Scientist: The target is a DUF4129 domain-containing protein from Methanoculleus: MEEREIPPVEIGDLPPREAATLLFRALRARLGIPETKTPRNCARIAPDHAAFFERYELIRYAGEVPTEEELQWMKKEARGDEHAA

The starting nanobody, numbered sequentially, is: QVQLQESGGGLVQAGGSLRLSCAASGGTFSIEAMGWFRQAPGKEREFVAASRWSDPTTYYADSVRGRFTISRDNAKNTVYLEMNSLKPEDTAVYYCAAILKDDESMTDYGGYHFWGQGTQVTVSS

Modelled complex:
């Protein structure tokens, strides 16, 4: 079993916007960012993940629905597979 | 338990204006954002506008940008939608919605979880 990280969030058949929220919480937690921080604050705190947080801001507040492809990308980023590339 | 109550809908001629209000009430809560969605008969619900509570950020759907203005009164937990230059395609039921602040004790996973019952806006040509 992989160690050191918060267990992966299971997104299963969740509605796409709820799945994105779980992935946002997972990434925020992995980076040690306080739960009180907005997606915009998170982008400033962790600029290496700004694209994730900027995309999530629109999903959360502006009614956008992530595509399945976007959810897969967000899932990889939330898990911390940075070294796989 | 949070409750959302819309008001201000009605019938208006094309080119006219309406102002919608949405008041949040019920138990203790921390609103992070409130917004408006709309649904025309036979169509999917679509986003209209939203306002965050702790900073001045607002969001608009492209179809309403420049014509609609969202504003808020944080002391009253109320959001307003000022609709100008109305068109027949703006005809829909308008729903108010809210997001509460995220914290470790929350069991929901974000998004707009609290919805009003809707108010009809009809724009005659």
């Amino acid at each position: 079993m992989e160690e050191r990280e918060i267990p992966p969030v299971e997104i299963g058949d969740l509605p796409p916007r709820e799945a994105a929220t779980l992935l946002f919480r997972a990434l925020r937690a992995r980076l040690g960012i306080p739960e009180t921080k907005t997606p915009r604050n998170c982008a400033r705190i962790a600029p290496d993940h700004a694209a994730f947080f900027e995309r999530y801001e629109l999903i959360r507040y502006a009614g956008e629905v992530p595509t399945e492809e976007e959810l897969q990308w967000m899932k990889k980023e939330a898990r911390g597979d940075e070294h796989a590339a | 338990q949070v409750q959302l109550q819309e008001s201000g809908g009605g019938l208006v001629q094309a080119g006219g204006s309406l102002r919608l209000s949405c008041a949040a009430s019920g138990g203790t809560f921390s609103i992070e954002a409130m917004g408006w969605f709309r649904q025309a008969p036979g169509k999917e619900r679509e986003f209209v506008a939203a306002s965050r509570w702790s900073d001045p950020t607002t969001y608009y759907a492209d179809s309403v940008r420049g014509r609609f203005t969202i504003s808020r009164d944080n002391a009253k937990n109320t959001v307003y939608l000022e609709m100008n230059s109305l068109k027949p395609e703006d005809t829909a039921v308008y729903y108010c919605a809210a997001i509460l602040k995220d914290d470790e004790s929350m069991t929901d996973y974000g998004g707009y979880h609290f919805w009003g019952q809707g108010t009809q806006v009809t724009v005659s040509s």

Structures and outcomes alike come from computation, not experiment.

True or false: L100->I in CDR3 would cost the binder some binding.

Colleague: True, binding is predicted to fall. L100 only grazes target R60, yet with isoleucine no reliable pose emerges. So faint a contact doesn't explain the loss. The starting design remains the template, our running best.

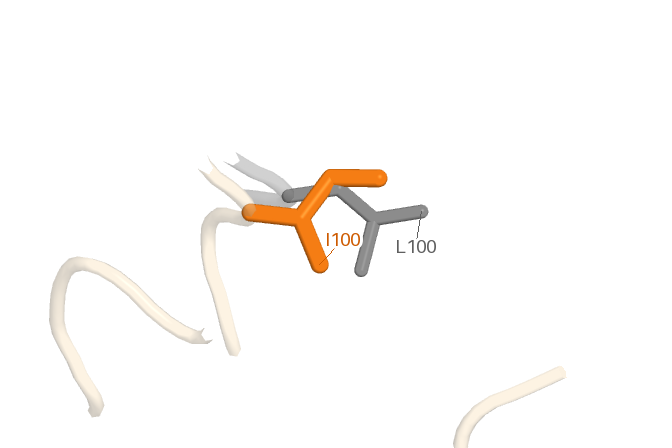
L100->I with no target residue nearby; close-ups show old side chains gray, new ones orange and target residues blue. Throughout, dashed lines are the polar contacts of just the one model drawn; the discussion ignores those that don't recur across predictions.

Scientist: Is D102->E + Y109->E, both in CDR3, expected to keep, gain or lose binding?

Colleague: Likely to lose a great deal. D102 forms salt bridges with target R25 and R28, while Y109 lies against T21 and L22, its backbone hydrogen-bonding to T21. The variant has no dependable pose. Replacing a ring with a charge may spoil that packing, but neither mutation is isolated.

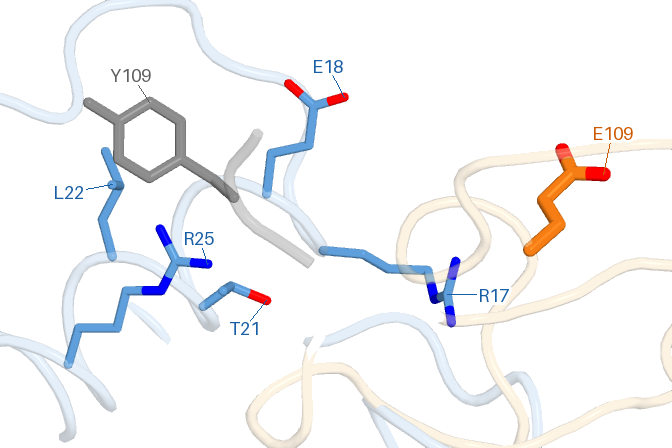
Y109->E overlaid on the template's pose, near target T21, L22 and R25.

Scientist: Does Y59->W in CDR2 + G111->K in CDR3 cost us anything?

Colleague: Yes, a large predicted loss. Y59 hydrogen-bonds to target E57 and nestles against E57, L58, Y61 and A62; G111 makes no consistent contact. The variant's placement is uncertain. Tryptophan lacks the hydroxyl and may be too bulky, though lysine could also be responsible.

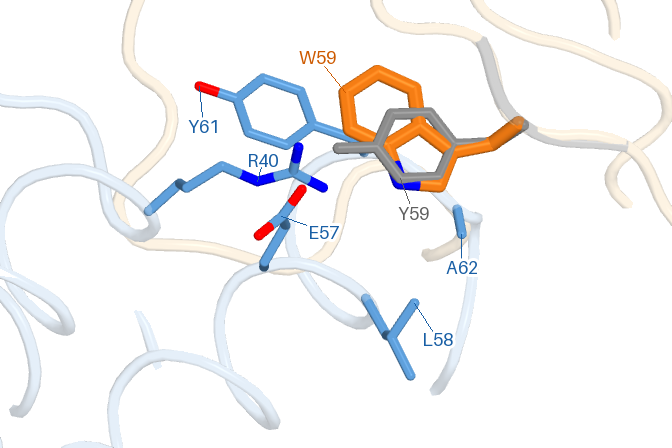
Y59->W overlaid on the template's pose, near target E57, L58, Y61 and A62.

Scientist: Would L100->W + D108->H in CDR3 bind better or worse than the template?

Colleague: Worse, by prediction. D108 holds target R25 through a salt bridge and a backbone hydrogen bond, and histidine removes the negative charge. Tryptophan also adds bulk where L100 skims target R60. Without a trustworthy pose, either could be the cause.

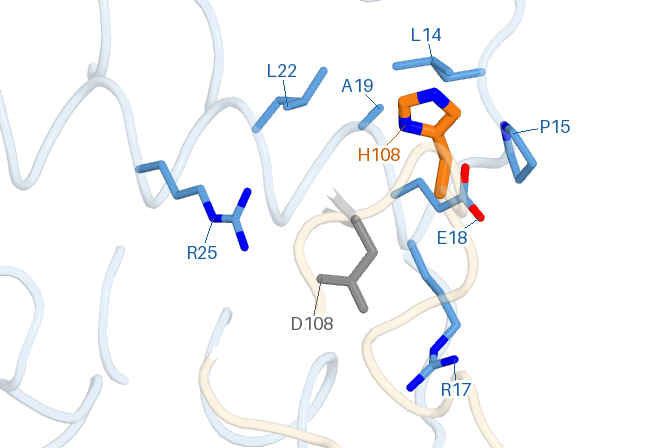
D108->H overlaid on the template's pose, near target E18, L22 and R25.

Scientist: True or false: Y59->D + I99->V would weaken binding.

Colleague: True, and the predicted loss is large, with no convincing pose. Aspartate removes the ring and brings a negative charge toward target E57. Valine shortens CDR3's I99, which rests on target R60 and Y61. Both plausibly strip away packing.

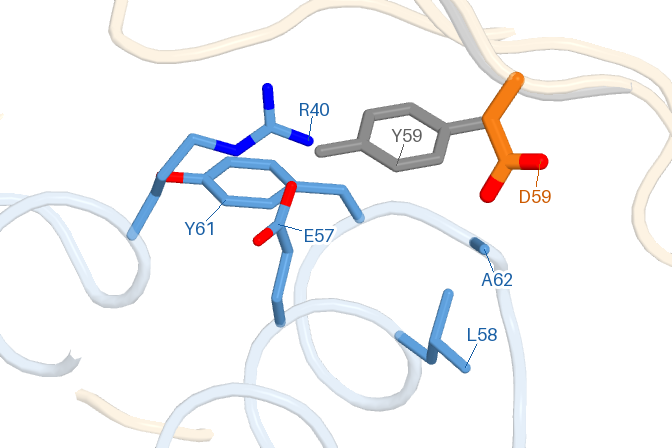
Y59->D overlaid on the template's pose, near target E57, L58 and Y61.

Scientist: Should R52->I in CDR2 keep, gain or lose binding?

Colleague: Likely to gain. R52 forms a salt bridge with target E57 but sits close to the likewise positive R40. Isoleucine keeps only the packing on target Y61. Relieving repulsion seems to outweigh losing that bridge, along with binder D102's bridge to R28 and Y109's contact with L22. This variant becomes the template.

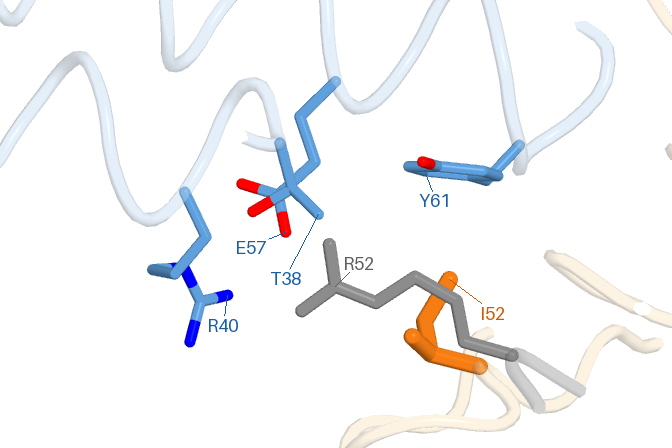
R52->I beside target T38, R40, E57 and Y61.

Scientist: Does E104->K in CDR3 cost us any binding?

Colleague: No, predicted binding holds. Neither side chain touches the target consistently in this pose, which may be why reversing the charge matters little. With no gain, E104 stays.

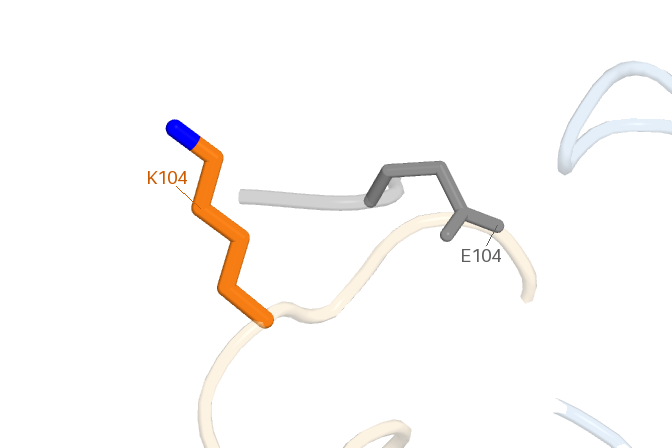
E104->K, with no target residue close enough to draw.

Scientist: Would T57->S in CDR2 + G110->D in CDR3 bind better or worse?

Colleague: Worse in the models. Binder T57 hydrogen-bonds to target R40, which serine merely brushes. G110 hardly reaches target T21, while aspartate lies against R17. Losing the hydrogen bond or glycine's flexibility could be responsible.

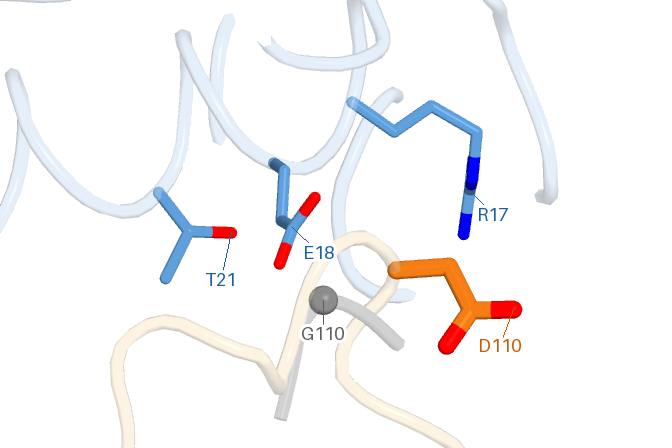
G110->D near target R17, E18 and T21.

Scientist: True or false: D102->A + E104->Q would cost some binding.

Colleague: False; binding is predicted to hold, although the pose moves. Neither position has a lasting target contact before or after, so these charges appear dispensable here. The template is unchanged.

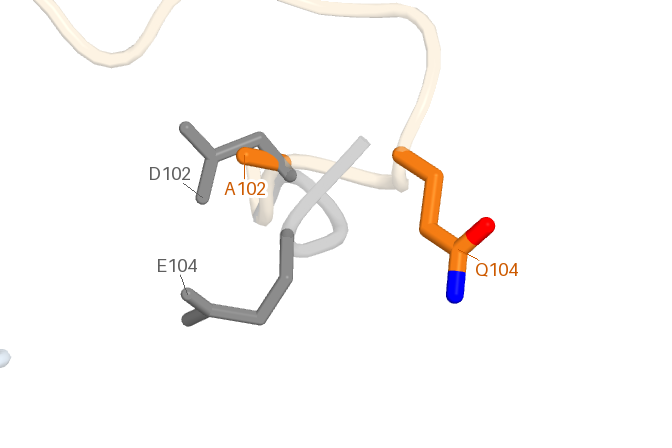
D102->A + E104->Q, with no target residue close enough to draw.

Scientist: What is expected of T57->I + G110->V?

Colleague: A likely loss of binding. Isoleucine trades the hydrogen bond to target R40 for packing, valine meets target R17, and binder E104 gains a salt bridge to R25. These additions apparently don't compensate; a branched residue may fit poorly where glycine sits.

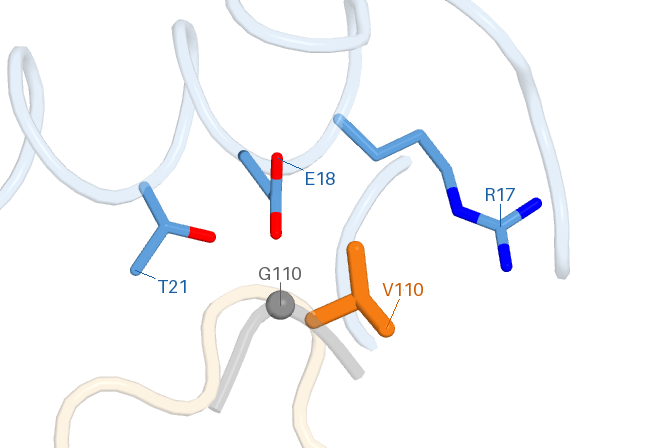
G110->V near target R17, E18 and T21.

Scientist: Does I99->T cost us anything?

Colleague: Yes, predicted binding drops sharply, and no reliable pose remains. I99 packs against target R60 and Y61. Threonine is smaller and polar, suggesting that this spot needs a substantial hydrophobic side chain.

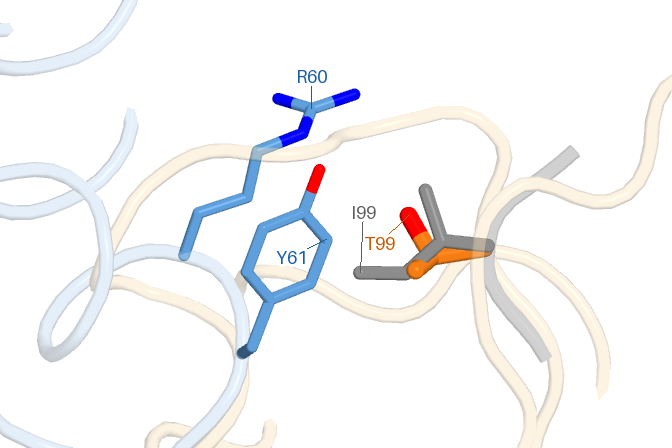
I99->T overlaid on the template's pose, beside target R60 and Y61.

Scientist: Would G110->S + Y112->F in CDR3 bind better or worse?

Colleague: Worse, as modelled. Serine, like glycine, only skims target T21. Phenylalanine keeps Y112's packing on target Y61 but loses the hydrogen bond to its backbone. That bond is the likelier cause, though the pair can't establish it.

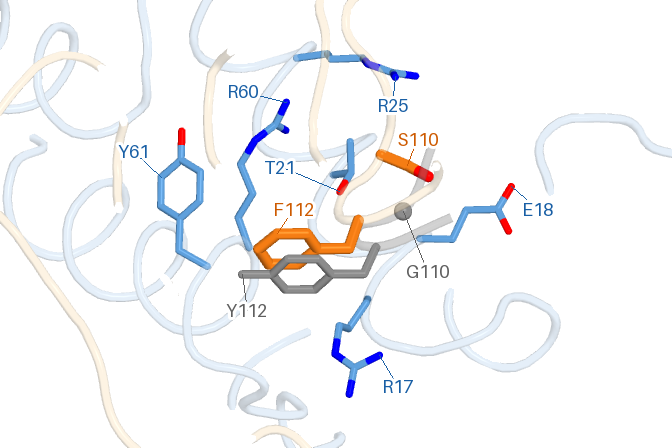
G110->S + Y112->F near target T21, R60 and Y61.

Scientist: True or false: T57->A would weaken binding.

Colleague: False; predicted binding is retained. Alanine gives up the hydrogen bond to target R40, while binder E104 gains packing and a salt bridge with R25. So that bond seems dispensable, casting suspicion on G110's replacements in the earlier T57 pairs. The template keeps T57.

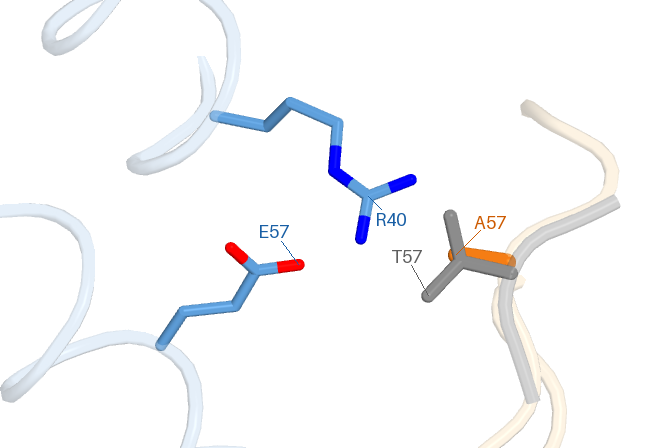
T57->A beside target R40 and E57.

Scientist: Is Y59->R + G110->L expected to keep, gain or lose binding?

Colleague: Likely to lose. Arginine still touches target E57 but gives up tyrosine's hydrogen bond and wider packing, and puts a positive charge near R40. Leucine reaches target E18, and framework F47 loses target G63. Repulsion and lost packing are plausible causes, though leucine may contribute.

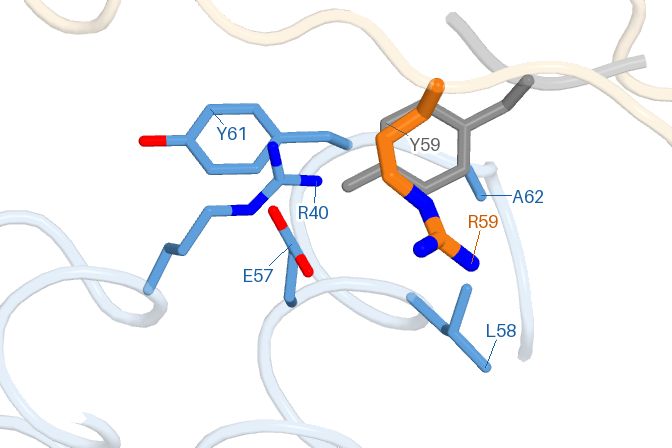
Y59->R near target R40, E57, L58 and Y61.

Scientist: Does T57->Y + Y112->F cost us binding?

Colleague: Yes, a loss is predicted. The new tyrosine lies against target R40 and hydrogen-bonds to R44, but F112 lacks the bond to Y61's backbone. As the pose shifts, binder E104 bridges to R25 and M106 meets R17 and E18, while F47 and Y59 leave target G63 and A62, respectively. More contacts need not mean a better fit.

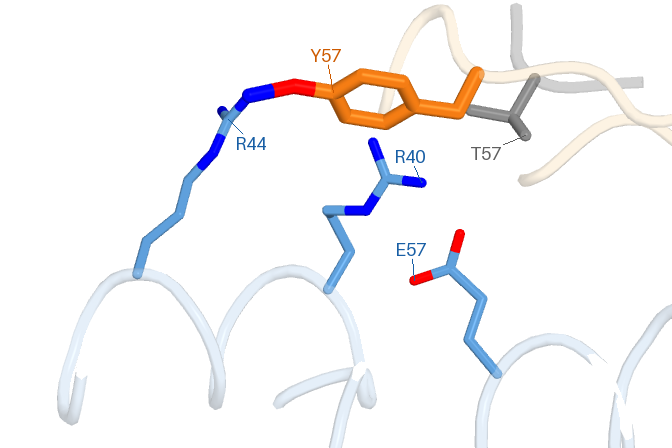
T57->Y near target R40, R44 and E57.

Scientist: Would Y112->F alone bind better or worse?

Colleague: Worse, the prediction says. The ring still touches target Y61, but the hydrogen bond is gone and the binder repositions. New contacts from binder E104, M106 and D108 to target R25, E18 and R17 don't make up for it. Only the hydroxyl is removed, so it probably helps anchor CDR3.

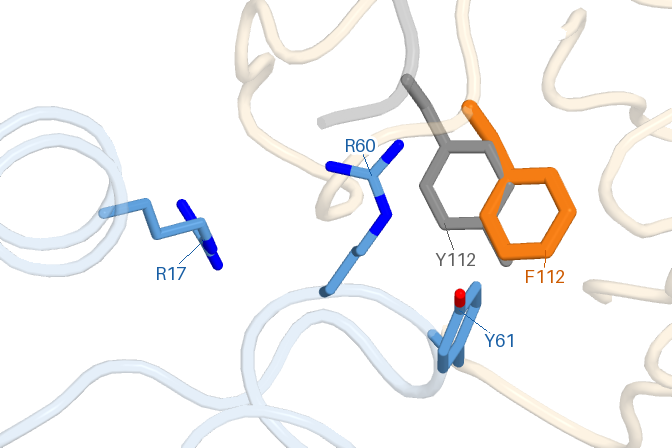
Y112->F near target R17, R60 and Y61.

Scientist: True or false: I99->A + Y109->F would cost some binding.

Colleague: True, binding is predicted to weaken. Alanine keeps target Y61 but loses R60. Y109 only grazes target T21 and R25, whereas phenylalanine meets E18. In the shifted pose, binder L100, D102 and E104 gain contacts with R60, R28 and R25, but Y59 leaves Y61. Thinner packing around target Y61 may explain the loss, though the mutations act together.

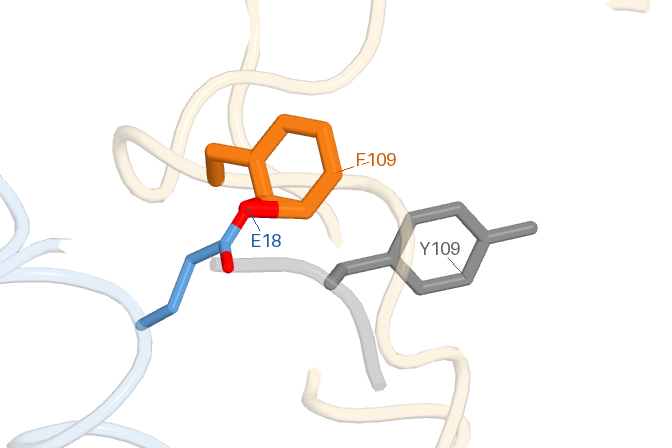
Y109->F beside target E18.

Scientist: Should W53->M + S54->D in CDR2 keep, gain or lose binding?

Colleague: Likely to gain a great deal. Neither position contacts the target consistently, before or after, but the pose changes. Binder I52 and D55 now pack against target R40, and D55 forms a salt bridge with R44. Binder T57 loses its hydrogen bond to R40, and F47 and Y59 lose target G63 and A62. The pair may reshape CDR2 or make it more attractive to these arginines; neither mutation can take sole credit. This variant becomes the template.

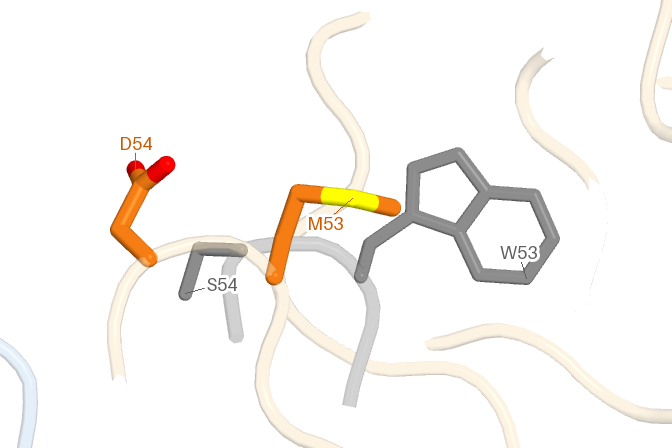
W53->M + S54->D, with no target residue close enough to draw.

Scientist: Which design is best overall?

Colleague: The one carrying R52->I + W53->M + S54->D, with a confidently modelled interface and far better predicted binding than the start: QVQLQESGGGLVQAGGSLRLSCAASGGTFSIEAMGWFRQAPGKEREFVAASIMDDPTTYYADSVRGRFTISRDNAKNTVYLEMNSLKPEDTAVYYCAAILKDDESMTDYGGYHFWGQGTQVTVSS

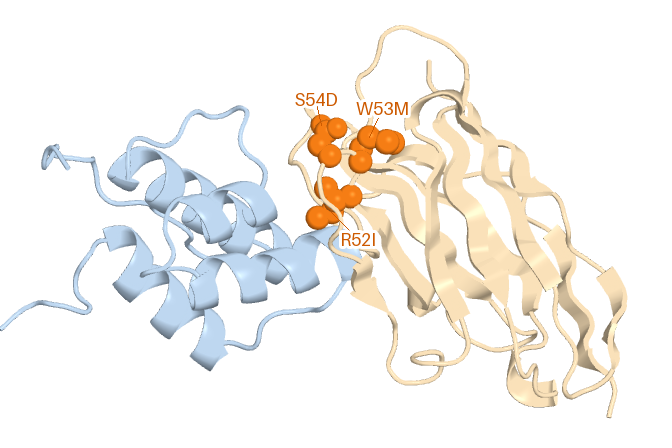
The final complex, target pale blue and binder pale orange, with side chains differing from the start as orange spheres.

Scientist: What does this target want from a binder?

Colleague: The predictions favor close packing around target Y61, supplied by binder E32, A33, I52, Y59, I99 and Y112. Position 99 prefers a sizeable hydrophobic side chain, and 112 a tyrosine whose hydroxyl reaches Y61's backbone. Tyrosine also suits 59, hydrogen-bonding to target E57, although its replacements only appear in pairs.

Near target R40 and R44, the models favor a neutral, hydrophobic 52 and an acidic CDR2, with D55 forming the salt bridge and M53 and D54 apparently helping indirectly. In the final pose, binder E32 also pairs with target R60, E104 with R25, R28 and R60, and M106 lies against R17, E18, Y56, I59 and R60. E104 tolerates substitution in an earlier pose, so its importance is uncertain.

The predictions argue against positive charge near target R40, shrinking binder I99, removing Y112's hydroxyl and, more tentatively, replacing L100 or G110.